Engineer: The target is a cotton (Gossypium) protein, LEAF RUST 10 DISEASE-RESISTANCE LOCUS RECEPTOR-LIKE PROTEIN KINASE-like 2.7, possibly just one domain: MMNENTLRVLDIDPERQILKVAREDYWNSYCPTKFINTSINYDQFNYGSNLRNLTLFYGYYLPTTPTFSVFTNCSINSTLTDMSYATRNMLGDPRYSTCRGIVVVPVYEAAAKDLEVNPMTMQAALRGGFELQWKADNDECRRYRDSDGVCGYNQTSNSFTCFCSDKPSETTCLPPTEGTF

The first template is a 71-residue minibinder: MEEEFEIISYGGYRLSVKKGELILKAEGIKLIFRVDKNDEDYKERVKEFLEILASLLSNAKGPVTIVIKIK

Here is the predicted structure of the unmutated complex.
């Protein structure tokens, strides 16, 4: 079983089907109580574009990034722990097998670039979050949203359905003969 | 309100409310959405969040009906 990710919703763009989120456990600090890698269910979501993986190394580590940064104020399980980072995915790299924990967090490309020159932007990068795209259809769902409905899938009819204010519709929530589209 | 109040649990998805937050729990992910009823866009924000739930439930087995009331 994958570890549960708790994500804070920062913004929703239904037109692009983009959900902007941030790791809740990193909202106020880069010092987590547990080392949980970021993961999603690819049946429901994809990662957005213009993201880069940030790898956070906790304890016993040998940084290999162009930027060497050590944060010394993490108390994890009553043990002060250093943290360093790389602006790429380094999960599973054997050079870091002795770390207490390794966590991968997506960030925006621009935030990753800021981190390559200024480690003090770490909290801003984490709070800036990343984008997910939820998997629902297609032009049908757009028409449903345009009719003030909510798109969903009805397995009885094997089709996407427009959920209107008080009942589902096989079409839109507005009469299809109205020429207002 | 400190306590979490469950609204619906179906198909492996759970929607609840806790102190001004809508919480959607699915496999491997928990989404927390803050809701401010004083925000003039509040109803639209809630509708957008519930669209995510509707999409996720579309992969659930069996028929599902979701009723959305916007006041």

Where does it sit?

Analyst: Its fourth strand pairs with the target's backbone at Asn5, Leu7 and Val9, while its first helix lies against target Ile12 and Trp134. All structures and binding effects here are computed, not measured.

Engineer: What does the binder's first step, p.Lys25Arg + p.Lys47Gln + p.Phe49Glu + p.Pro63Val, do?

Analyst: It is predicted to impair binding, and no reliable pose emerges. Helix residue Lys47 loses the charge that pairs with target Asp148, and glutamate probably suits target Val9 and Ile12 less than Phe49 does. Lys25 and Pro63 only graze the target.

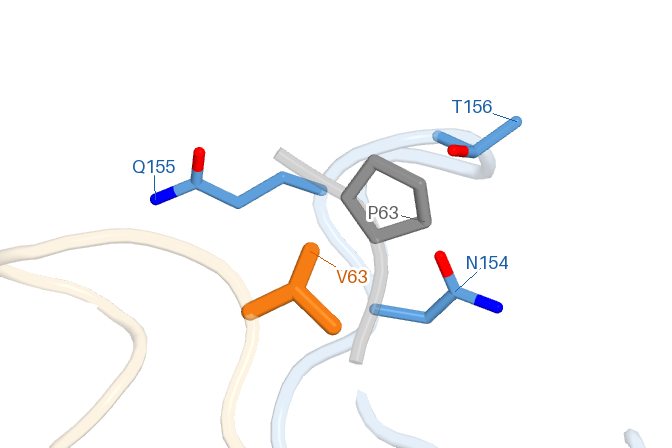
p.Pro63Val near target Asn154, Gln155 and Thr156, with the old side chain gray, the new one orange and the target blue. These views use one predicted model apiece and draw its polar contacts as dashes; the text goes by what most predictions agree on, which may be fewer bonds.

Engineer: And p.Leu31Trp + p.Glu48Tyr + p.Pro63Ser?

Analyst: Predicted affinity decreases, with the placement uncertain. In the template, strand residue Leu31 meets target Leu7 and Leu19, and helix residue Glu48 meets target Ile12 and Pro14. Larger rings may crowd either spot.

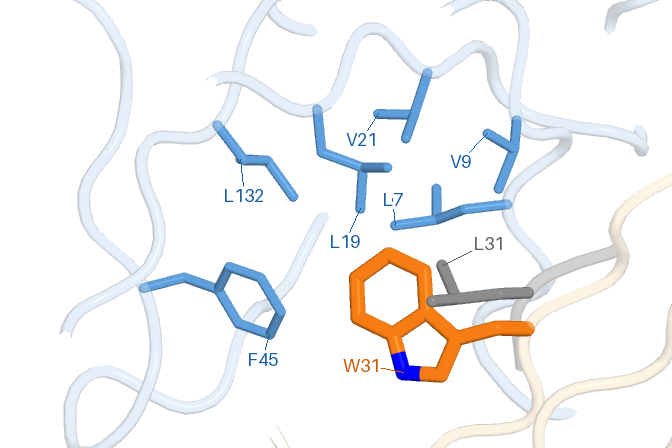
p.Leu31Trp with target Leu7, Val9 and Leu19.

Engineer: What about p.Ile32Met + p.Phe49Tyr + p.Ile52Val + p.Ala60Ile?

Analyst: A predicted loss, without a dependable pose. Ile32 belongs to the paired strand, Phe49 and Ile52 cover target Ile12, and Ala60 is peripheral. Tyrosine's hydroxyl may suit that nonpolar patch poorly, but no change is isolated.

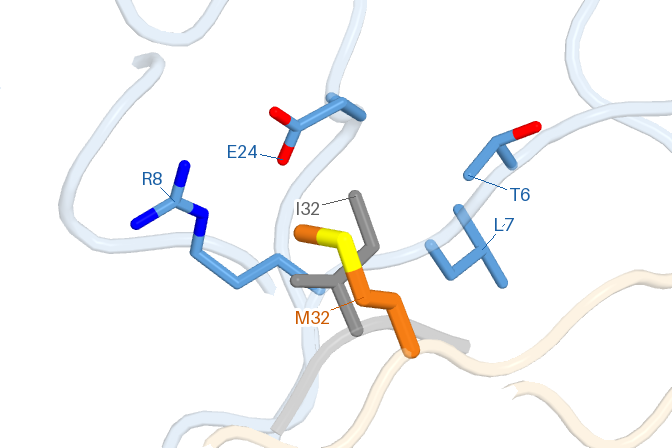
p.Ile32Met with target Thr6, Leu7 and Arg8.

Engineer: Next is p.Ile29Leu + p.Ile52Val.

Analyst: This is predicted to improve binding and becomes the template. On the strand, Leu29 keeps target Leu7 and Phe45 and adds Asn5, perhaps because it branches farther out. The smaller Val52 gives up target Leu19 but retains Ile12 and Trp134. Valine is evidently tolerable here, despite the previous step.

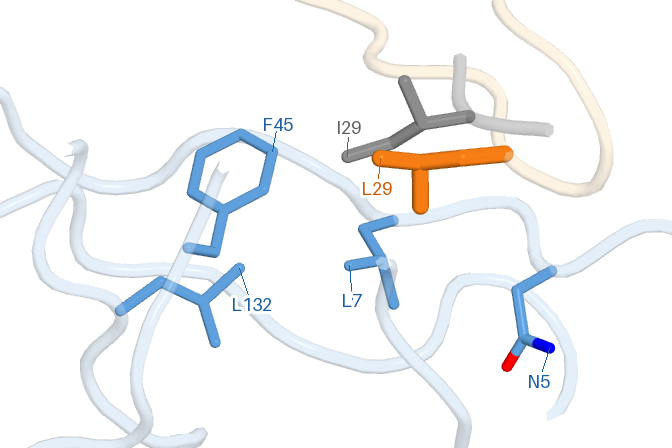
p.Ile29Leu with target Asn5, Leu7 and Phe45.

Engineer: How does p.Arg34Gly + p.Pro63Gln fare?

Analyst: It is expected to reduce affinity. Glycine removes a positive charge near target Arg8 but makes no lasting contact. Loop residue Pro63 now rests on target Tyr153 and Phe160, whereas glutamine only brushes that region. Binder Glu51 gains a salt bridge to target Arg145, apparently too little compensation.

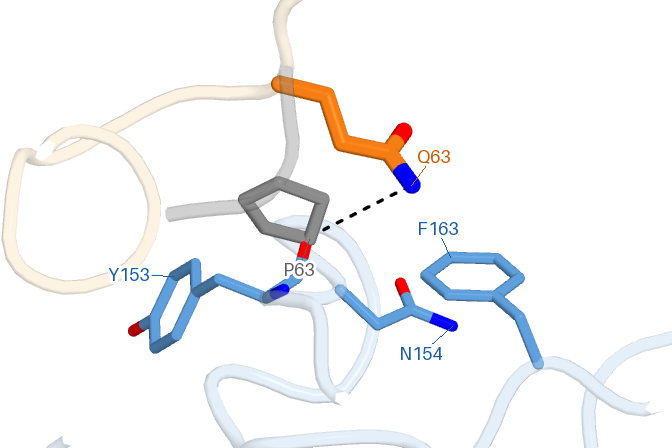
p.Pro63Gln with target Tyr153, Asn154 and Phe163, the old binder overlaid on the new pose.

Engineer: And p.Leu31Tyr + p.Val52Met?

Analyst: The pair is predicted to diminish binding, leaving the pose unresolved. Both enlarge side chains facing nonpolar target residues, Leu7 and Leu19 for one, Ile12 and Trp134 for the other. Crowding is plausible.

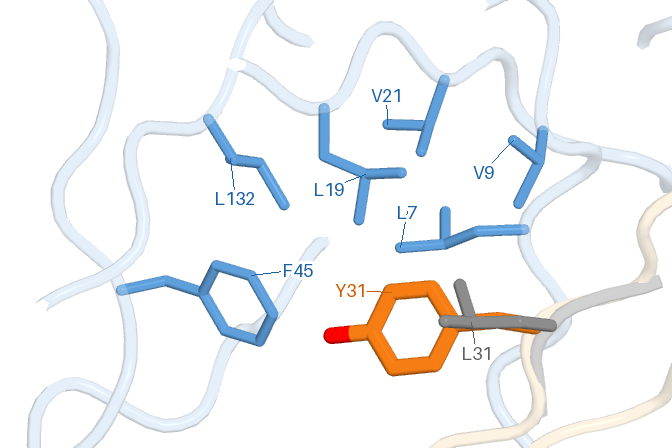
p.Leu31Tyr with target Leu7, Leu19 and Phe45.

Engineer: What follows from p.Ile32Val + p.Pro63Gln?

Analyst: Predicted affinity falls, and no placement is convincing. Valine could keep the backbone bonds but offers target Thr6 less surface, while glutamine again replaces a proline lying against the target's aromatic rings.

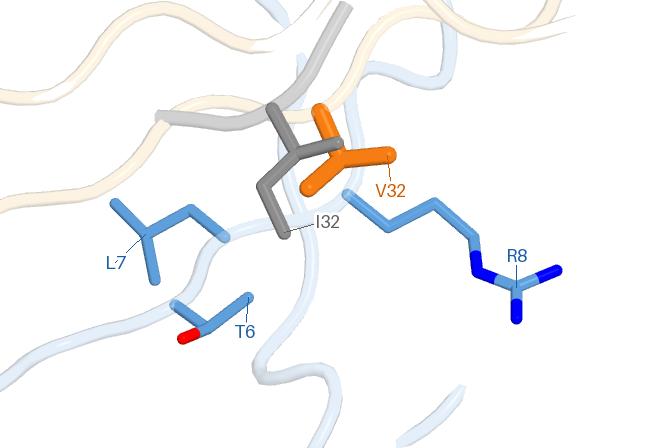
p.Ile32Val with target Thr6, Leu7 and Arg8.

Engineer: Then p.Leu31Ile + p.Arg34Lys?

Analyst: A large predicted loss, with no trustworthy pose. Lysine keeps the positive charge near target Arg8. Isoleucine matches leucine's size, so shape may matter against target Leu7 and Leu19, though the contacts don't explain so large a drop.

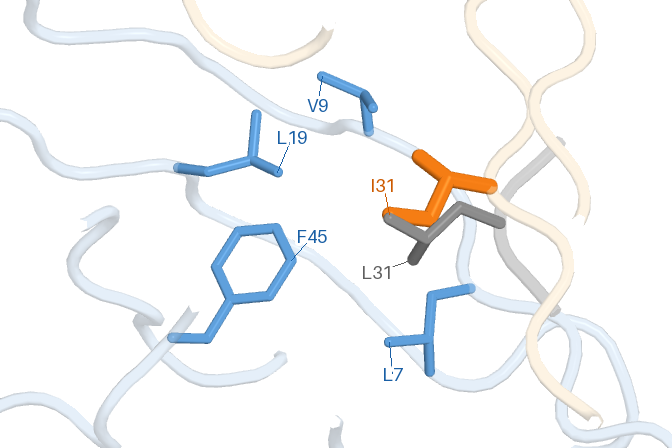
p.Leu31Ile with target Leu7, Val9 and Leu19.

Engineer: What about p.Arg45His + p.Lys47Tyr + p.Thr65Val?

Analyst: That is predicted to impair binding, and the pose is doubtful. Histidine is unlikely to preserve helix residue Arg45's salt bridge with target Asp11. Valine lacks the hydroxyl that bonds loop residue Thr65 to the backbone of target Tyr153. Lys47 has little contact in this template.

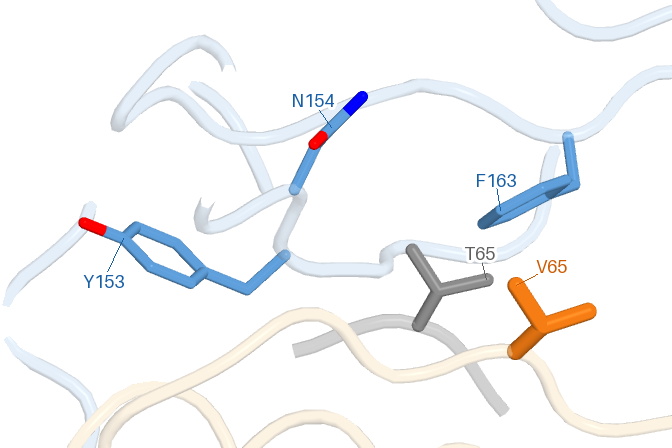
p.Thr65Val with target Tyr153, Asn154 and Phe163.

Engineer: And p.Glu51Asn + p.Val64Thr?

Analyst: Predicted affinity decreases. On the helix, Asn51 meets target Val150 as glutamate does, and loop position 64 skims target Tyr153 either way. The contacts offer no clear reason.

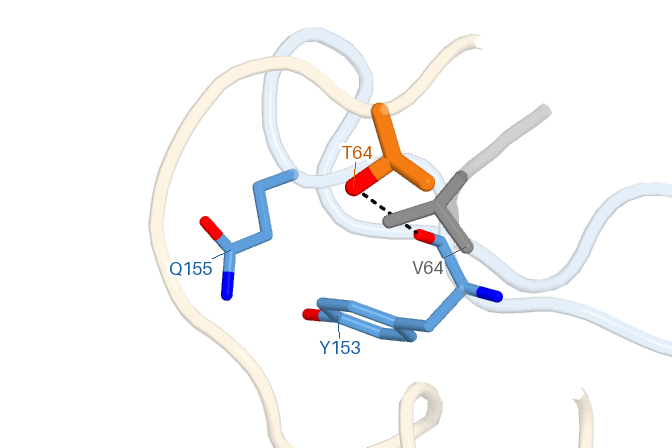
p.Val64Thr with target Tyr153 and Gln155, the old binder overlaid on the new pose.

Engineer: Next, p.Ala26Thr + p.Glu27Lys + p.Asp39Asn?

Analyst: A predicted gain, and the new template. None of the old residues holds a steady contact. Now Thr26, on the third strand, hydrogen-bonds to target Gln44, Lys27 grazes target Asn41, and Asn39 stays clear. The pose shifts: binder Arg34 pairs with target Glu24, Arg45 bonds to target Leu10's backbone, and Glu51 reaches target Cys141. The benefit may be spread among these.

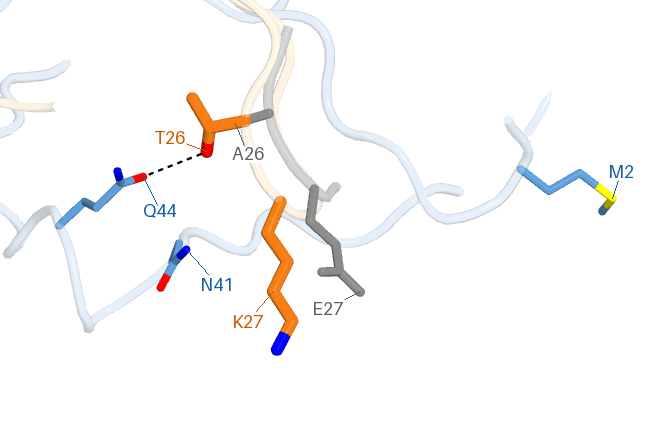
p.Ala26Thr + p.Glu27Lys with target Met2, Asn41 and Gln44.

Engineer: What does p.Gly11Val + p.Glu51Ile + p.Ser55Trp + p.Ser58Tyr do?

Analyst: It is expected to reduce affinity sharply, with no credible pose. Isoleucine cannot keep Glu51's salt bridge to target Arg145. The helix serines lie against the target's rings, Ser55 bonding to Trp134 and Ser58 touching Tyr153 and Phe160, so bulky replacements may not fit. Gly11 is marginal.

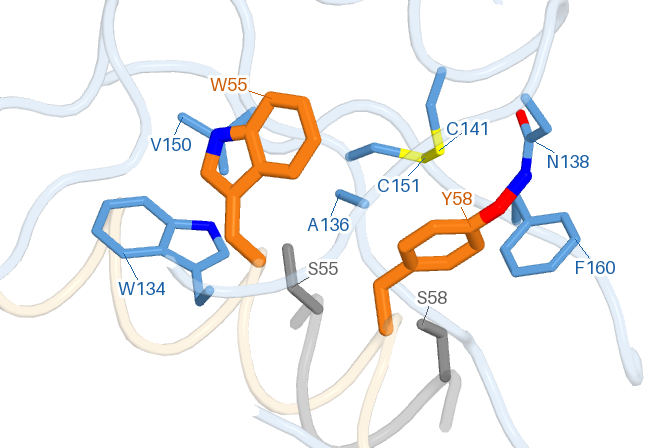
p.Ser55Trp + p.Ser58Tyr with target Trp134, Ala136 and Phe160.

Engineer: And p.Phe33Met + p.Arg34Tyr + p.Glu51Gln + p.Ser55Asp?

Analyst: The set is predicted to boost binding greatly and is carried forward. Met33 keeps phenylalanine's contact with target Val9. Tyr34 lies against target Arg8, probably relieving repulsion, and hydrogen-bonds to target Glu24 in place of a salt bridge. Asp55 retains the bond to target Trp134 and adds contact with Ala136.

The pose shifts, bringing binder Asn59 onto target Lys135. Position 51 disengages and binder Arg45 releases target Asp11, so neither salt bridge seems essential. No single change can take the credit.

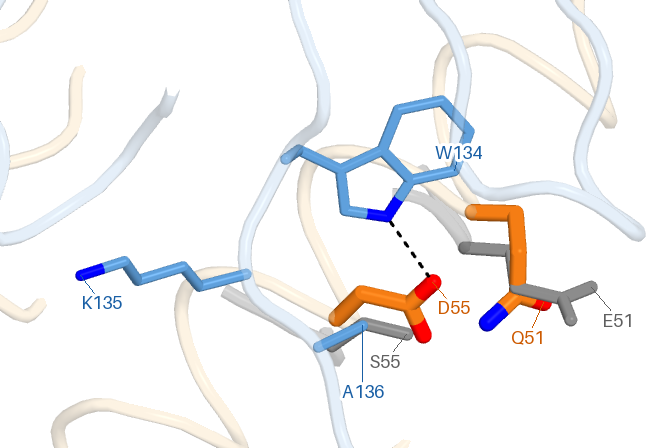
p.Ser55Asp + p.Glu51Gln with target Trp134, Lys135 and Ala136, the old binder overlaid on the new pose.

Engineer: How about p.Tyr10Ser + p.Asn59Leu?

Analyst: Predicted affinity increases, so this becomes the template. Loop position 10 has no steady contact either way. On the helix, Leu59 extends asparagine's contact with target Lys135 and Ala136 to Asp137, perhaps through its larger nonpolar surface. Binder Arg45 regains target Asp11. Packing also rearranges: Thr26 moves to target Phe45 and Leu31 gains target Val9, while Ile32 and Val52 leave target Thr6 and Ile12, respectively.

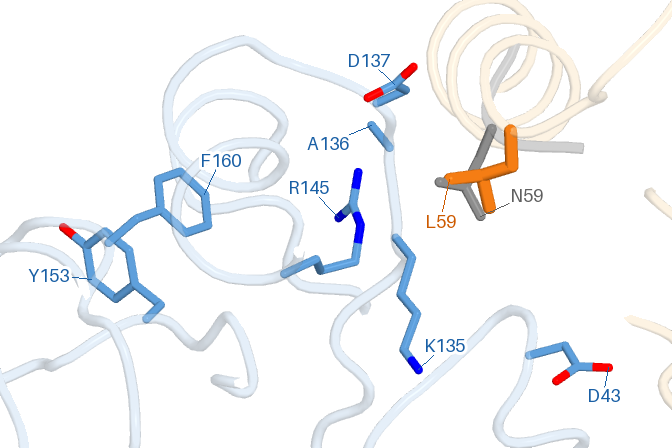
p.Asn59Leu with target Lys135, Ala136 and Asp137.

Engineer: And p.Glu2Arg + p.Phe49Met?

Analyst: Predicted affinity is essentially unchanged, and the template stays. Position 2 remains off the interface. Met49 keeps target Ile12 but loses Val9, while binder Met33 also reaches Ile12, possibly compensating.

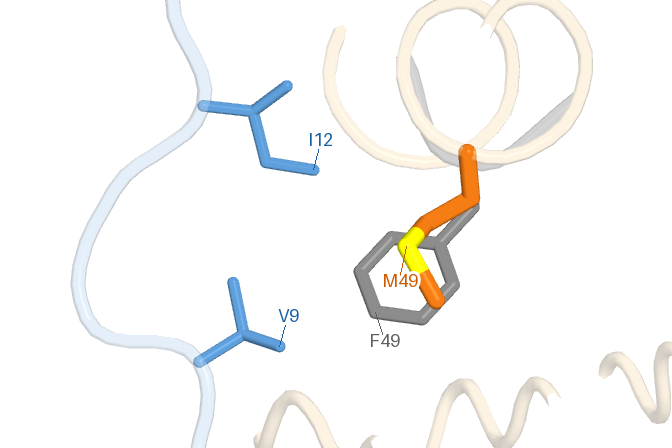
p.Phe49Met with target Val9 and Ile12.

Engineer: What about p.Tyr13Met + p.Lys18Leu + p.Glu40Pro?

Analyst: A predicted loss. Tyr13, on the second strand, packs against target Gln44 and hydrogen-bonds to it, whereas methionine lacks the hydroxyl and hardly reaches. Other packing is reshuffled, with binder Leu31 and Phe49 leaving target Val9. Positions 18 and 40 make no steady contact, though they could affect the fold.

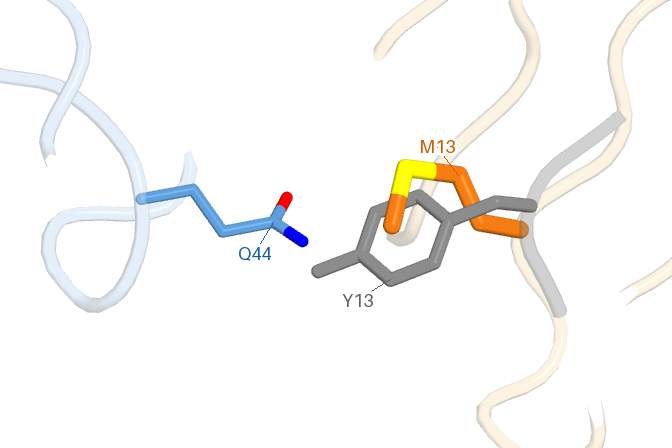
p.Tyr13Met with target Gln44.

Engineer: Which design leads overall?

Analyst: The template completed by p.Tyr10Ser + p.Asn59Leu, with a confidently modelled interface and a large predicted gain over the start: MEEEFEIISSGGYRLSVKKGELILKTKGLKLIMYVDKNNEDYKERVKEFLQVLADLLSLAKGPVTIVIKIK

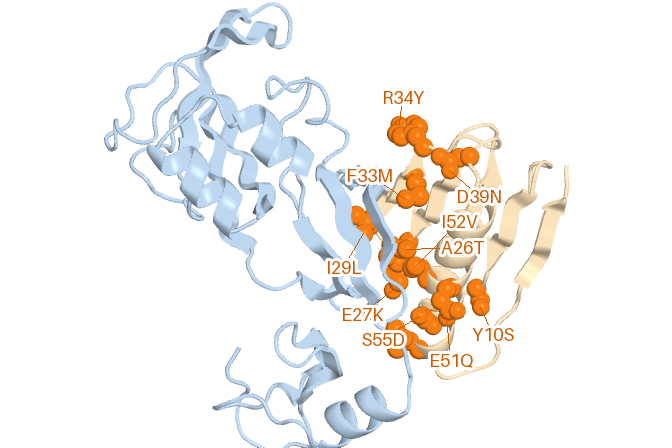
The final complex, target pale blue and binder pale orange, with side chains differing from the start as orange spheres.

Engineer: What does this target want from a binder?

Analyst: The predictions favor a strand that pairs with target Asn5, Leu7 and Val9, with leucines at binder positions 29 and 31 and nonpolar side chains at 33 and 49 covering target Val9 and Ile12. Around target Trp134 to Asp137, they favor a compact Val52, small hydrogen-bonding residues at 55 and 58, and Leu59. At the edges, they favor binder Tyr13 for target Gln44, Tyr34 for target Arg8 and Glu24, and Arg45 for target Asp11.

They argue against replacing binder Leu31, putting charged or hydroxyl-bearing residues at 49, and adding bulk at 52, 55 or 58. Every step combines changes, so each preference remains an inference.